An isoleucine on one strand of the target, nestled against the binder's CDR1 and CDR2 loops, marks the site considered here. The target is a SPOR domain-containing protein from Mesorhizobium, or possibly one domain of it, and the binder is a nanobody of 122 residues.

Target sequence: MVRQIVIVVVLIQFSGSAFGDTAQYWVAKDAVSKQCEVVTKKPDGTLVIALSKATYKTEAEAKDALKKLPDCK

Starting nanobody: EVKLVESGGGLVQPGGSLRLSCAASGFNFSIVLMAWYRQTPGKQRDLVADITRGGRTNYGDSVKGRFTISRDNTKNTVYLQMNSLKPEDTAVYYCTALAFPDDENEPAKRSWGQGTQVTVSS

The two are predicted to dock like this:
Amino acid sequence: MVRQIVIVVVLIQFSGSAFGDTAQYWVAKDAVSKQCEVVTKKPDGTLVIALSKATYKTEAEAKDALKKLPDCK
Amino acid sequence: EVKLVESGGGLVQPGGSLRLSCAASGFNFSIVLMAWYRQTPGKQRDLVADITRGGRTNYGDSVKGRFTISRDNTKNTVYLQMNSLKPEDTAVYYCTALAFPDDENEPAKRSWGQGTQVTVSS
């Protein structure tokens, strides 16, 4: 049996941009795991639940906002 | 703020059934999640079931197959059908909702009902 090790290299650390400056970040909660997270796709209201109507231009701003949400502790 | 009113609790024998209701009022519905939690004295609240605005349901392991959460979009009401009740299901059952308040820029806020007692005893 051959086991392939997928090395996830941190080469995708393009903080603050994904496909131009129309990239948006949301603060959300995963419906299954209940974990709060920052996402780059608009939450669908079924699997991923938006916790704010605001969007953020950077991941750092979104993470700061997420830390302040009472439902994320 | 969303106001939550639970009903349907009571005393029932083991093996019996109850249906809990939770009516939400006070706003246009921007509710993104409704859930039932339960609590016994001296313990933390445990998730029983939840349902998202999109209709996805999730259940605590101890109630899977016996309890069903559902919603009625026309009545802003969520239900918990409890079948095959056991003494260990005895608890105060709380309805909760995660919803956006009237202010469009405020993040979603969690609201709790006052709870309804369910007692499963011979």

All structures and effects described here come from computed predictions, and none is measured. Residues are numbered sequentially along each chain, without an antibody numbering scheme.

At the start, binder V32, L33 and T52 rest on that isoleucine, target I49. CDR2 also meets target K34 and the loop from G45 to L47, while CDR3 runs along target A50 to K53 and reaches L69 and D71. Each design is made from, and compared with, the parent sequence, meaning the best so far. Replacements are always in the binder.

Q: Would you expect R53S to destabilise the binder–target complex?

A: Yes, the complex is likely to be greatly destabilised. Binder R53, in CDR2, only grazes target G45, yet with serine the nanobody can no longer be placed reliably. So slight a contact does not explain so large an effect.

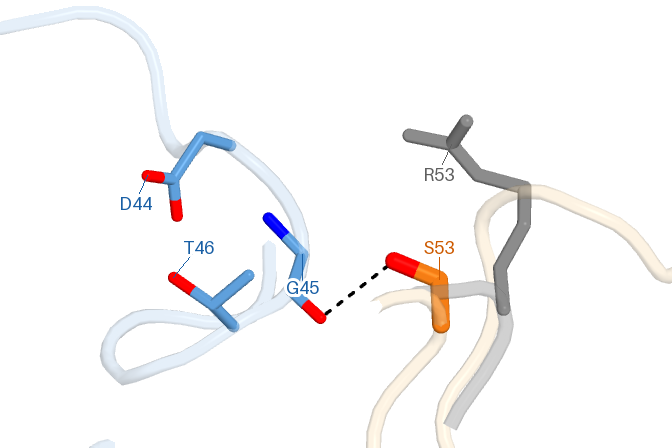
R53S beside target D44, G45 and T46, with the old side chain in gray, the new one in orange and target residues in blue. Each close-up shows one of several predicted models, with close polar atoms joined by dashes; the text follows the consensus of the predictions, so the two can differ.

Q: Is predicted binding to the target lower or higher after S30T+A108V?

A: Neither; it is essentially the same, and the parent sequence stays. Binder position 30, in CDR1, makes no lasting target contact as serine or threonine. In CDR3, valine keeps both the backbone hydrogen bond and the packing that alanine has with target L51. A bond between backbones needs no particular side chain, which may be why this modest enlargement is tolerated.

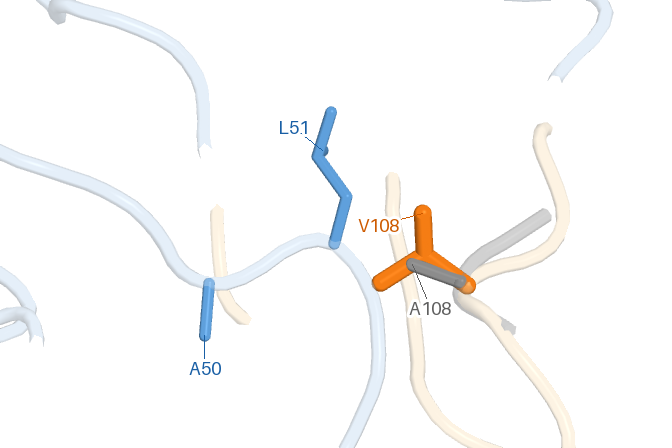
A108V beside target A50 and L51.

Q: Is the T52L design best classed as affinity-enhancing, affinity-reducing or neutral toward the target?

A: Strongly affinity-reducing, by prediction. Binder T52 hydrogen-bonds to the backbone of target G45 and T46 and sits against T46 and I49. With leucine, no dependable binding arrangement emerges. Leucine is larger and has no hydroxyl, so it probably crowds the target loop while giving up the polar link to it.

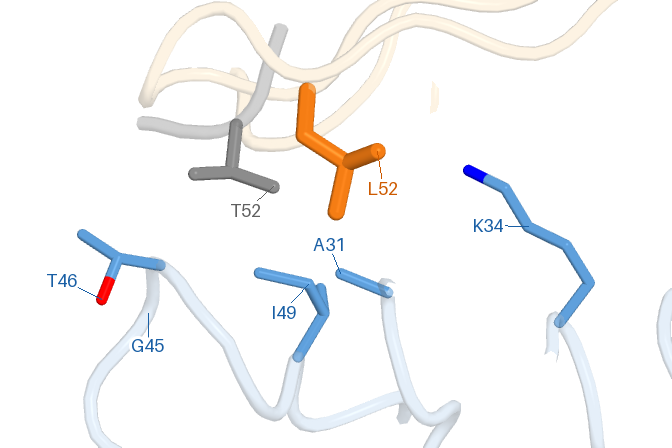
T52L among target A31, K34, G45, T46 and I49.

Q: How does V32F+T52I alter the way the binder recognises the target?

A: Predicted recognition worsens sharply. Binder V32 and T52 both lean on target I49 in the parent sequence, whereas the new design has no settled position. Isoleucine keeps threonine's branching but loses its hydroxyl, and phenylalanine adds bulk near the same target residue. Either replacement, or both, could be responsible.

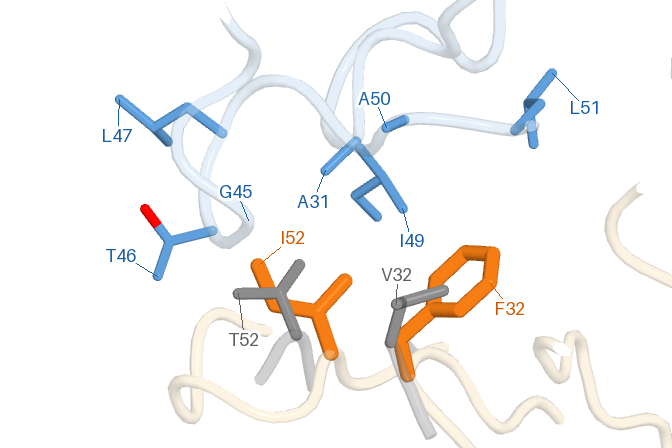
V32F+T52I with target A31, G45, T46, L47, I49, A50 and L51.

Q: Would you expect P107M+R110Y to destabilise the complex?

A: Yes, severe destabilisation is predicted. In CDR3, binder P107 lies against target L69, and binder R110 forms a salt bridge with target D71 despite the nearby positive charge of target K29. The new design's contacts are too uncertain to read. Losing proline's rigidity or arginine's charge could each matter, but the pair does not separate them.

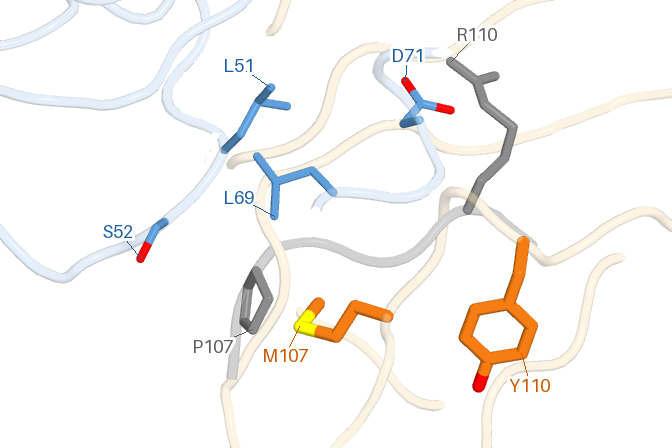
P107M+R110Y laid onto the parent's pose, with target L51, S52, L69 and D71.

Q: Is binding expected to be lower or higher after G54S?

A: Much lower in the model. The backbone of binder G54 hydrogen-bonds to that of target G45, and with serine the nanobody finds no convincing fit. Glycine allows close approach and unusual backbone angles, either of which this part of CDR2 may need.

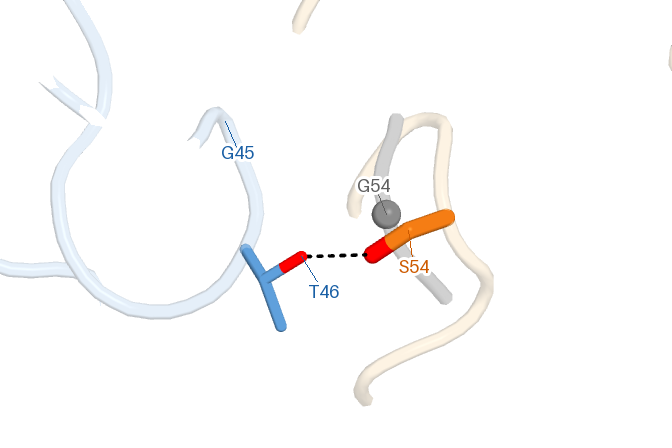
G54S beside target G45 and T46.

Q: How would you classify R53K: affinity-enhancing, affinity-reducing or neutral?

A: It is predicted to be affinity-reducing. Arginine's light touch on target G45 gives way to an uncertain docking, although the loss is smaller than with serine. Length or positive charge may therefore help at binder position 53, without lysine fully standing in for arginine.

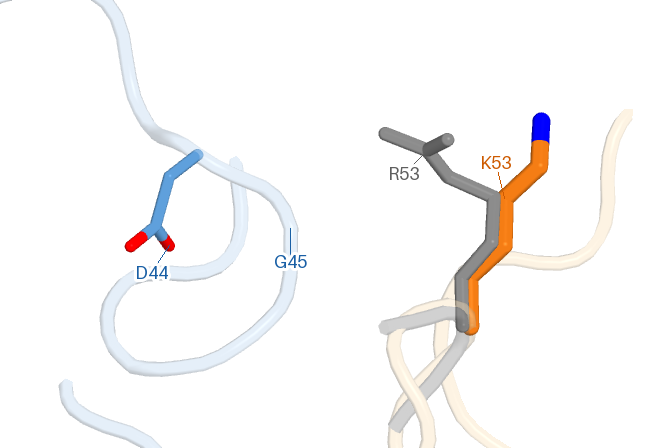
R53K beside target D44 and G45.

Q: What does D50Q+T52L do to recognition of the target?

A: Modelled recognition becomes far worse. In the parent sequence, binder D50 makes a salt bridge with target K34 and binder T52 bonds to the target backbone; the new design has no well-defined interface. Neutral glutamine cannot supply the charge pair, but T52L alone is already very costly, so the share of D50Q is unknown.

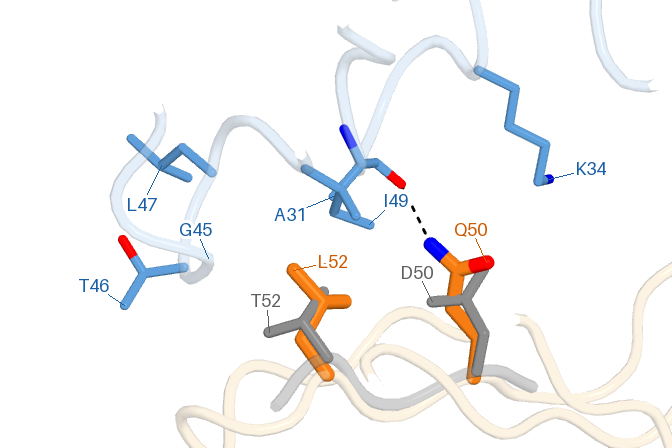
D50Q+T52L with target A31, K34, G45, T46, L47 and I49.

Q: Is R53S+R56Y likely to destabilise the complex?

A: Yes, the complex is likely destabilised. Binder R53 skims target G45, and binder R56 lies across target V32, T46 and L47. After the replacements, the nanobody's placement is doubtful. R53S does harm by itself and could account for the loss, so this design says little about tyrosine at position 56.

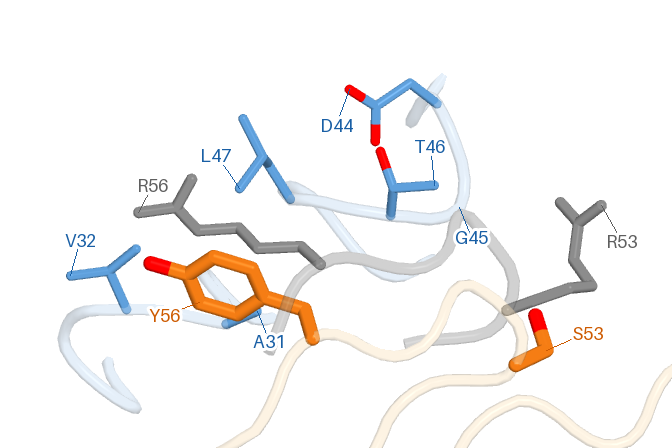
R53S+R56Y with target A31, V32 and D44 to L47.

Q: Does L98H lower or raise predicted binding?

A: It lowers predicted binding greatly. Binder L98, in CDR3, only brushes target L51 and D71, and the histidine design yields no trustworthy complex. Those faint contacts hardly explain the result; a polar ring may fit poorly where leucine helps support the loop.

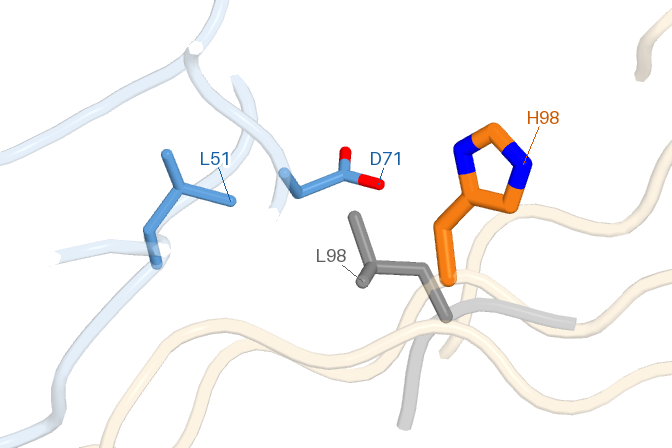
L98H laid onto the parent's pose, with target L51 and D71.

Q: Is E104D affinity-enhancing, affinity-reducing or neutral?

A: Neutral, as computed, and it is not adopted here. Glutamate and aspartate at this CDR3 position both make only glancing contact with target K53. Shortening the side chain while keeping its charge apparently changes little.

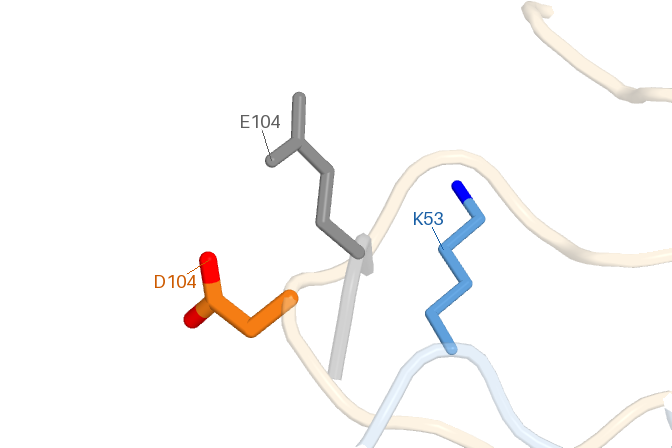
E104D beside target K53.

Q: How does T57I alter the way the binder recognises the target?

A: Predicted recognition improves, and T57I joins the parent sequence. Neither threonine nor isoleucine at this CDR2 position touches the target consistently, so contacts do not explain the gain. An indirect effect on the neighbouring binder residues is one possibility.

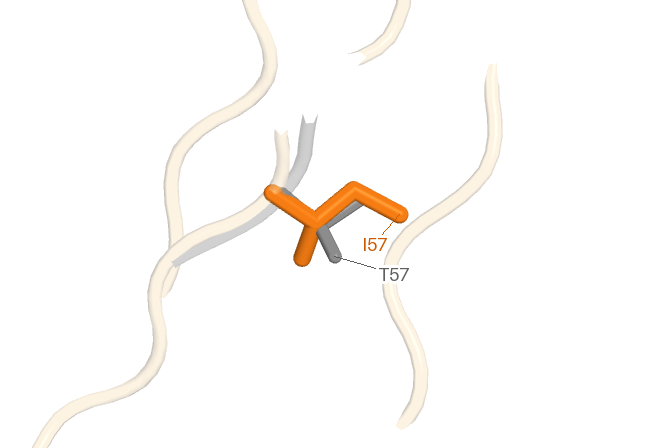
T57I, with no target residue close enough to be drawn.

Q: Would you expect F100L+E104D to destabilise the complex?

A: No, the complex is likely stabilised, and both replacements are carried forward. Binder F100 spans target A50, L51, S52 and K53, whereas the smaller leucine meets only S52 and K53. Binder D104 now presses against target K53, where glutamate merely skirted K53 and A54. Elsewhere, binder T52 loses its hydrogen bond to target G45.

The smaller side chains may let CDR3 settle better around the target lysine. E104D alone was neutral in an earlier parent, which points to F100L or to the combination, but leucine is not tested by itself.

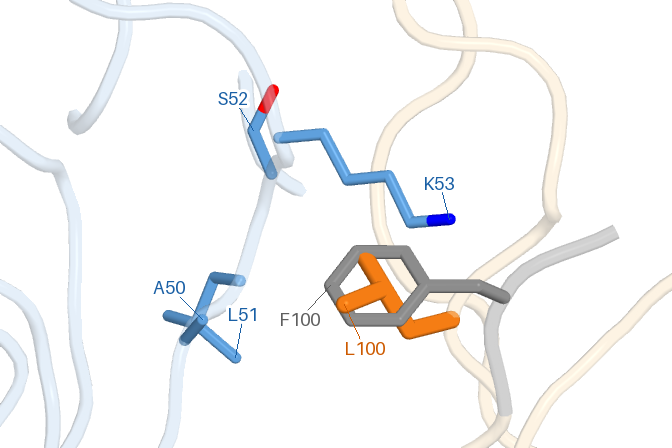
F100L beside target A50, L51, S52 and K53.

Q: Is binding expected to be lower or higher after D50S+A108T?

A: Far lower, by prediction. The parent pairs binder D50 with target K34 and holds binder A108 against target L51, with a hydrogen bond between their backbones. The new design cannot be positioned with confidence. Since valine is tolerated at 108 and threonine is similar in shape, the lost salt bridge is a plausible cause, though neither replacement is isolated.

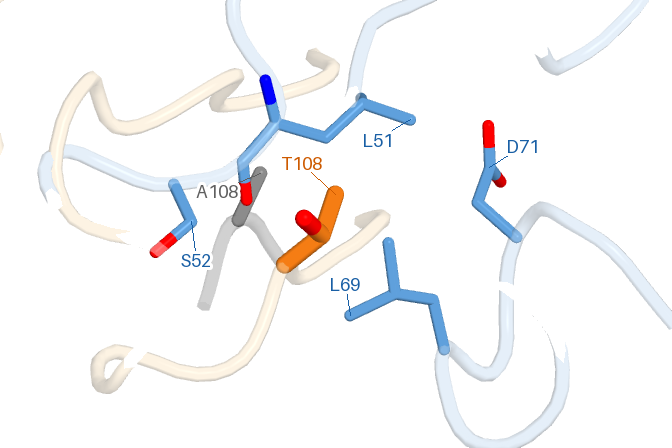
A108T laid onto the parent's pose, with target L51, S52, L69 and D71.

Q: Would you class N58P+L100I as affinity-enhancing, affinity-reducing or neutral?

A: Strongly affinity-reducing in the model. Binder N58 hydrogen-bonds to the backbone of target A31, while proline keeps no regular contact. Binder G54 also loses its bond to target G45, and binder R56 comes away from target T46 and L47. Isoleucine at 100 widens leucine's footprint to include target A50 and L51.

The lost contacts cluster in CDR2, suggesting that proline, with its constrained backbone and missing amide hydrogen, distorts that segment. A cost from L100I cannot be excluded.

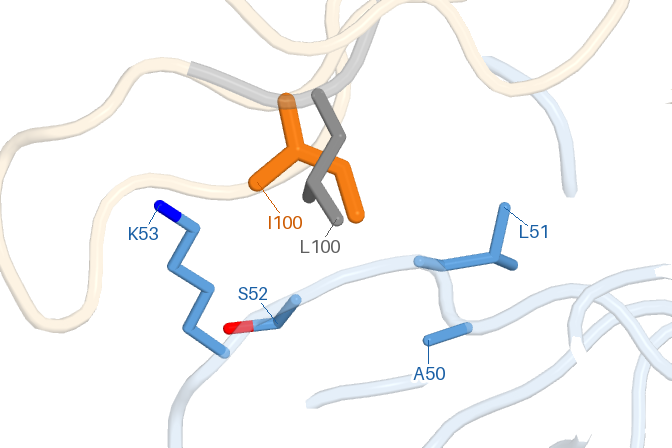
L100I beside target A50, L51, S52 and K53.

Q: How does R56Y+N58F change recognition of the target?

A: Recognition is predicted to improve, and both replacements enter the parent sequence. Binder Y56 keeps the contacts that arginine has here with target T46 and L47, and adds target A31 and V32. Binder F58 trades asparagine's hydrogen bond to target A31 for packing against target K34.

Aromatic rings plausibly suit these largely nonpolar surfaces, including the hydrocarbon stem of the lysine, though the gain belongs to the pair. Unlike the earlier design containing Y56, this one retains binder R53.

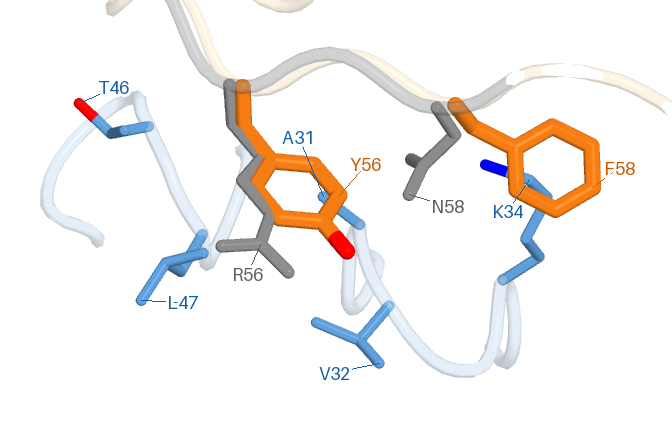
R56Y+N58F with target A31, V32, K34, T46 and L47.

Q: Would you expect L98V+R110A to destabilise the complex?

A: Yes, a large loss of stability is predicted, and the parent sequence stands. Binder L98 now rests on target L51, and binder R110 both lies against target D71 and forms a salt bridge with it. With the shorter side chains, no clear binding mode remains. Valine may fall short of the target leucine, and alanine cannot pair with the aspartate; either could contribute.

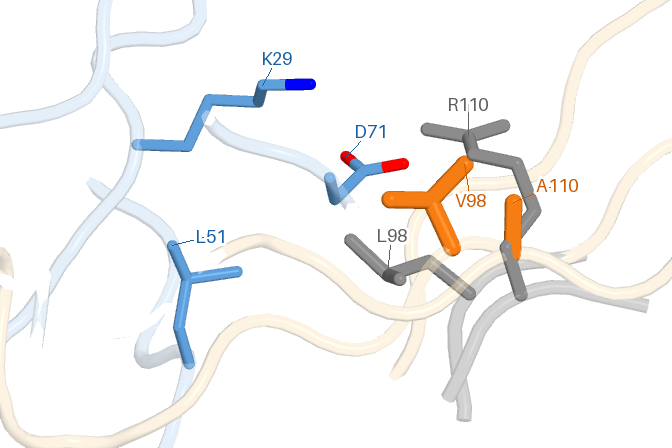
L98V+R110A laid onto the parent's pose, with target K29, L51 and D71.

The best design of the series carries R56Y+T57I+N58F+F100L+E104D. It ranks far above the start, and its interface is predicted with moderate confidence.

Final sequence: EVKLVESGGGLVQPGGSLRLSCAASGFNFSIVLMAWYRQTPGKQRDLVADITRGGYIFYGDSVKGRFTISRDNTKNTVYLQMNSLKPEDTAVYYCTALALPDDDNEPAKRSWGQGTQVTVSS

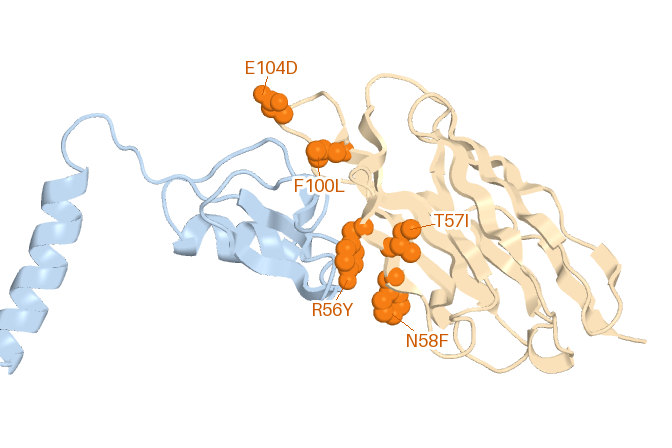
The whole final complex, with the target in pale blue, the binder in pale orange and side chains that differ from the start as orange spheres.

Against this target, the predictions favor a CDR2 that fits closely to the backbone of target G45 and T46. That means a small, hydroxyl-bearing threonine at binder position 52 and glycine at 54, with arginine at 53 for reasons the contacts leave open. Acidic binder D50 faces target K34, and aliphatic binder V32 and L33 cover target I49. Aromatic residues at binder positions 56 and 58 are favored as a pair, with isoleucine between them.

In CDR3, the favored design sets binder L98 and the backbone of a small residue at 108 against target L51. Binder L100 and D104 gather around target K53, which also forms a salt bridge with binder D102, while binder P107 and R110 meet target L69 and D71 respectively. The predictions argue against bulky nonpolar residues at binder position 52, serine or lysine at 53, serine at 54 and histidine at 98. On the evidence of paired replacements only, they also discourage proline at 58 and removing the charge of binder D50 or R110.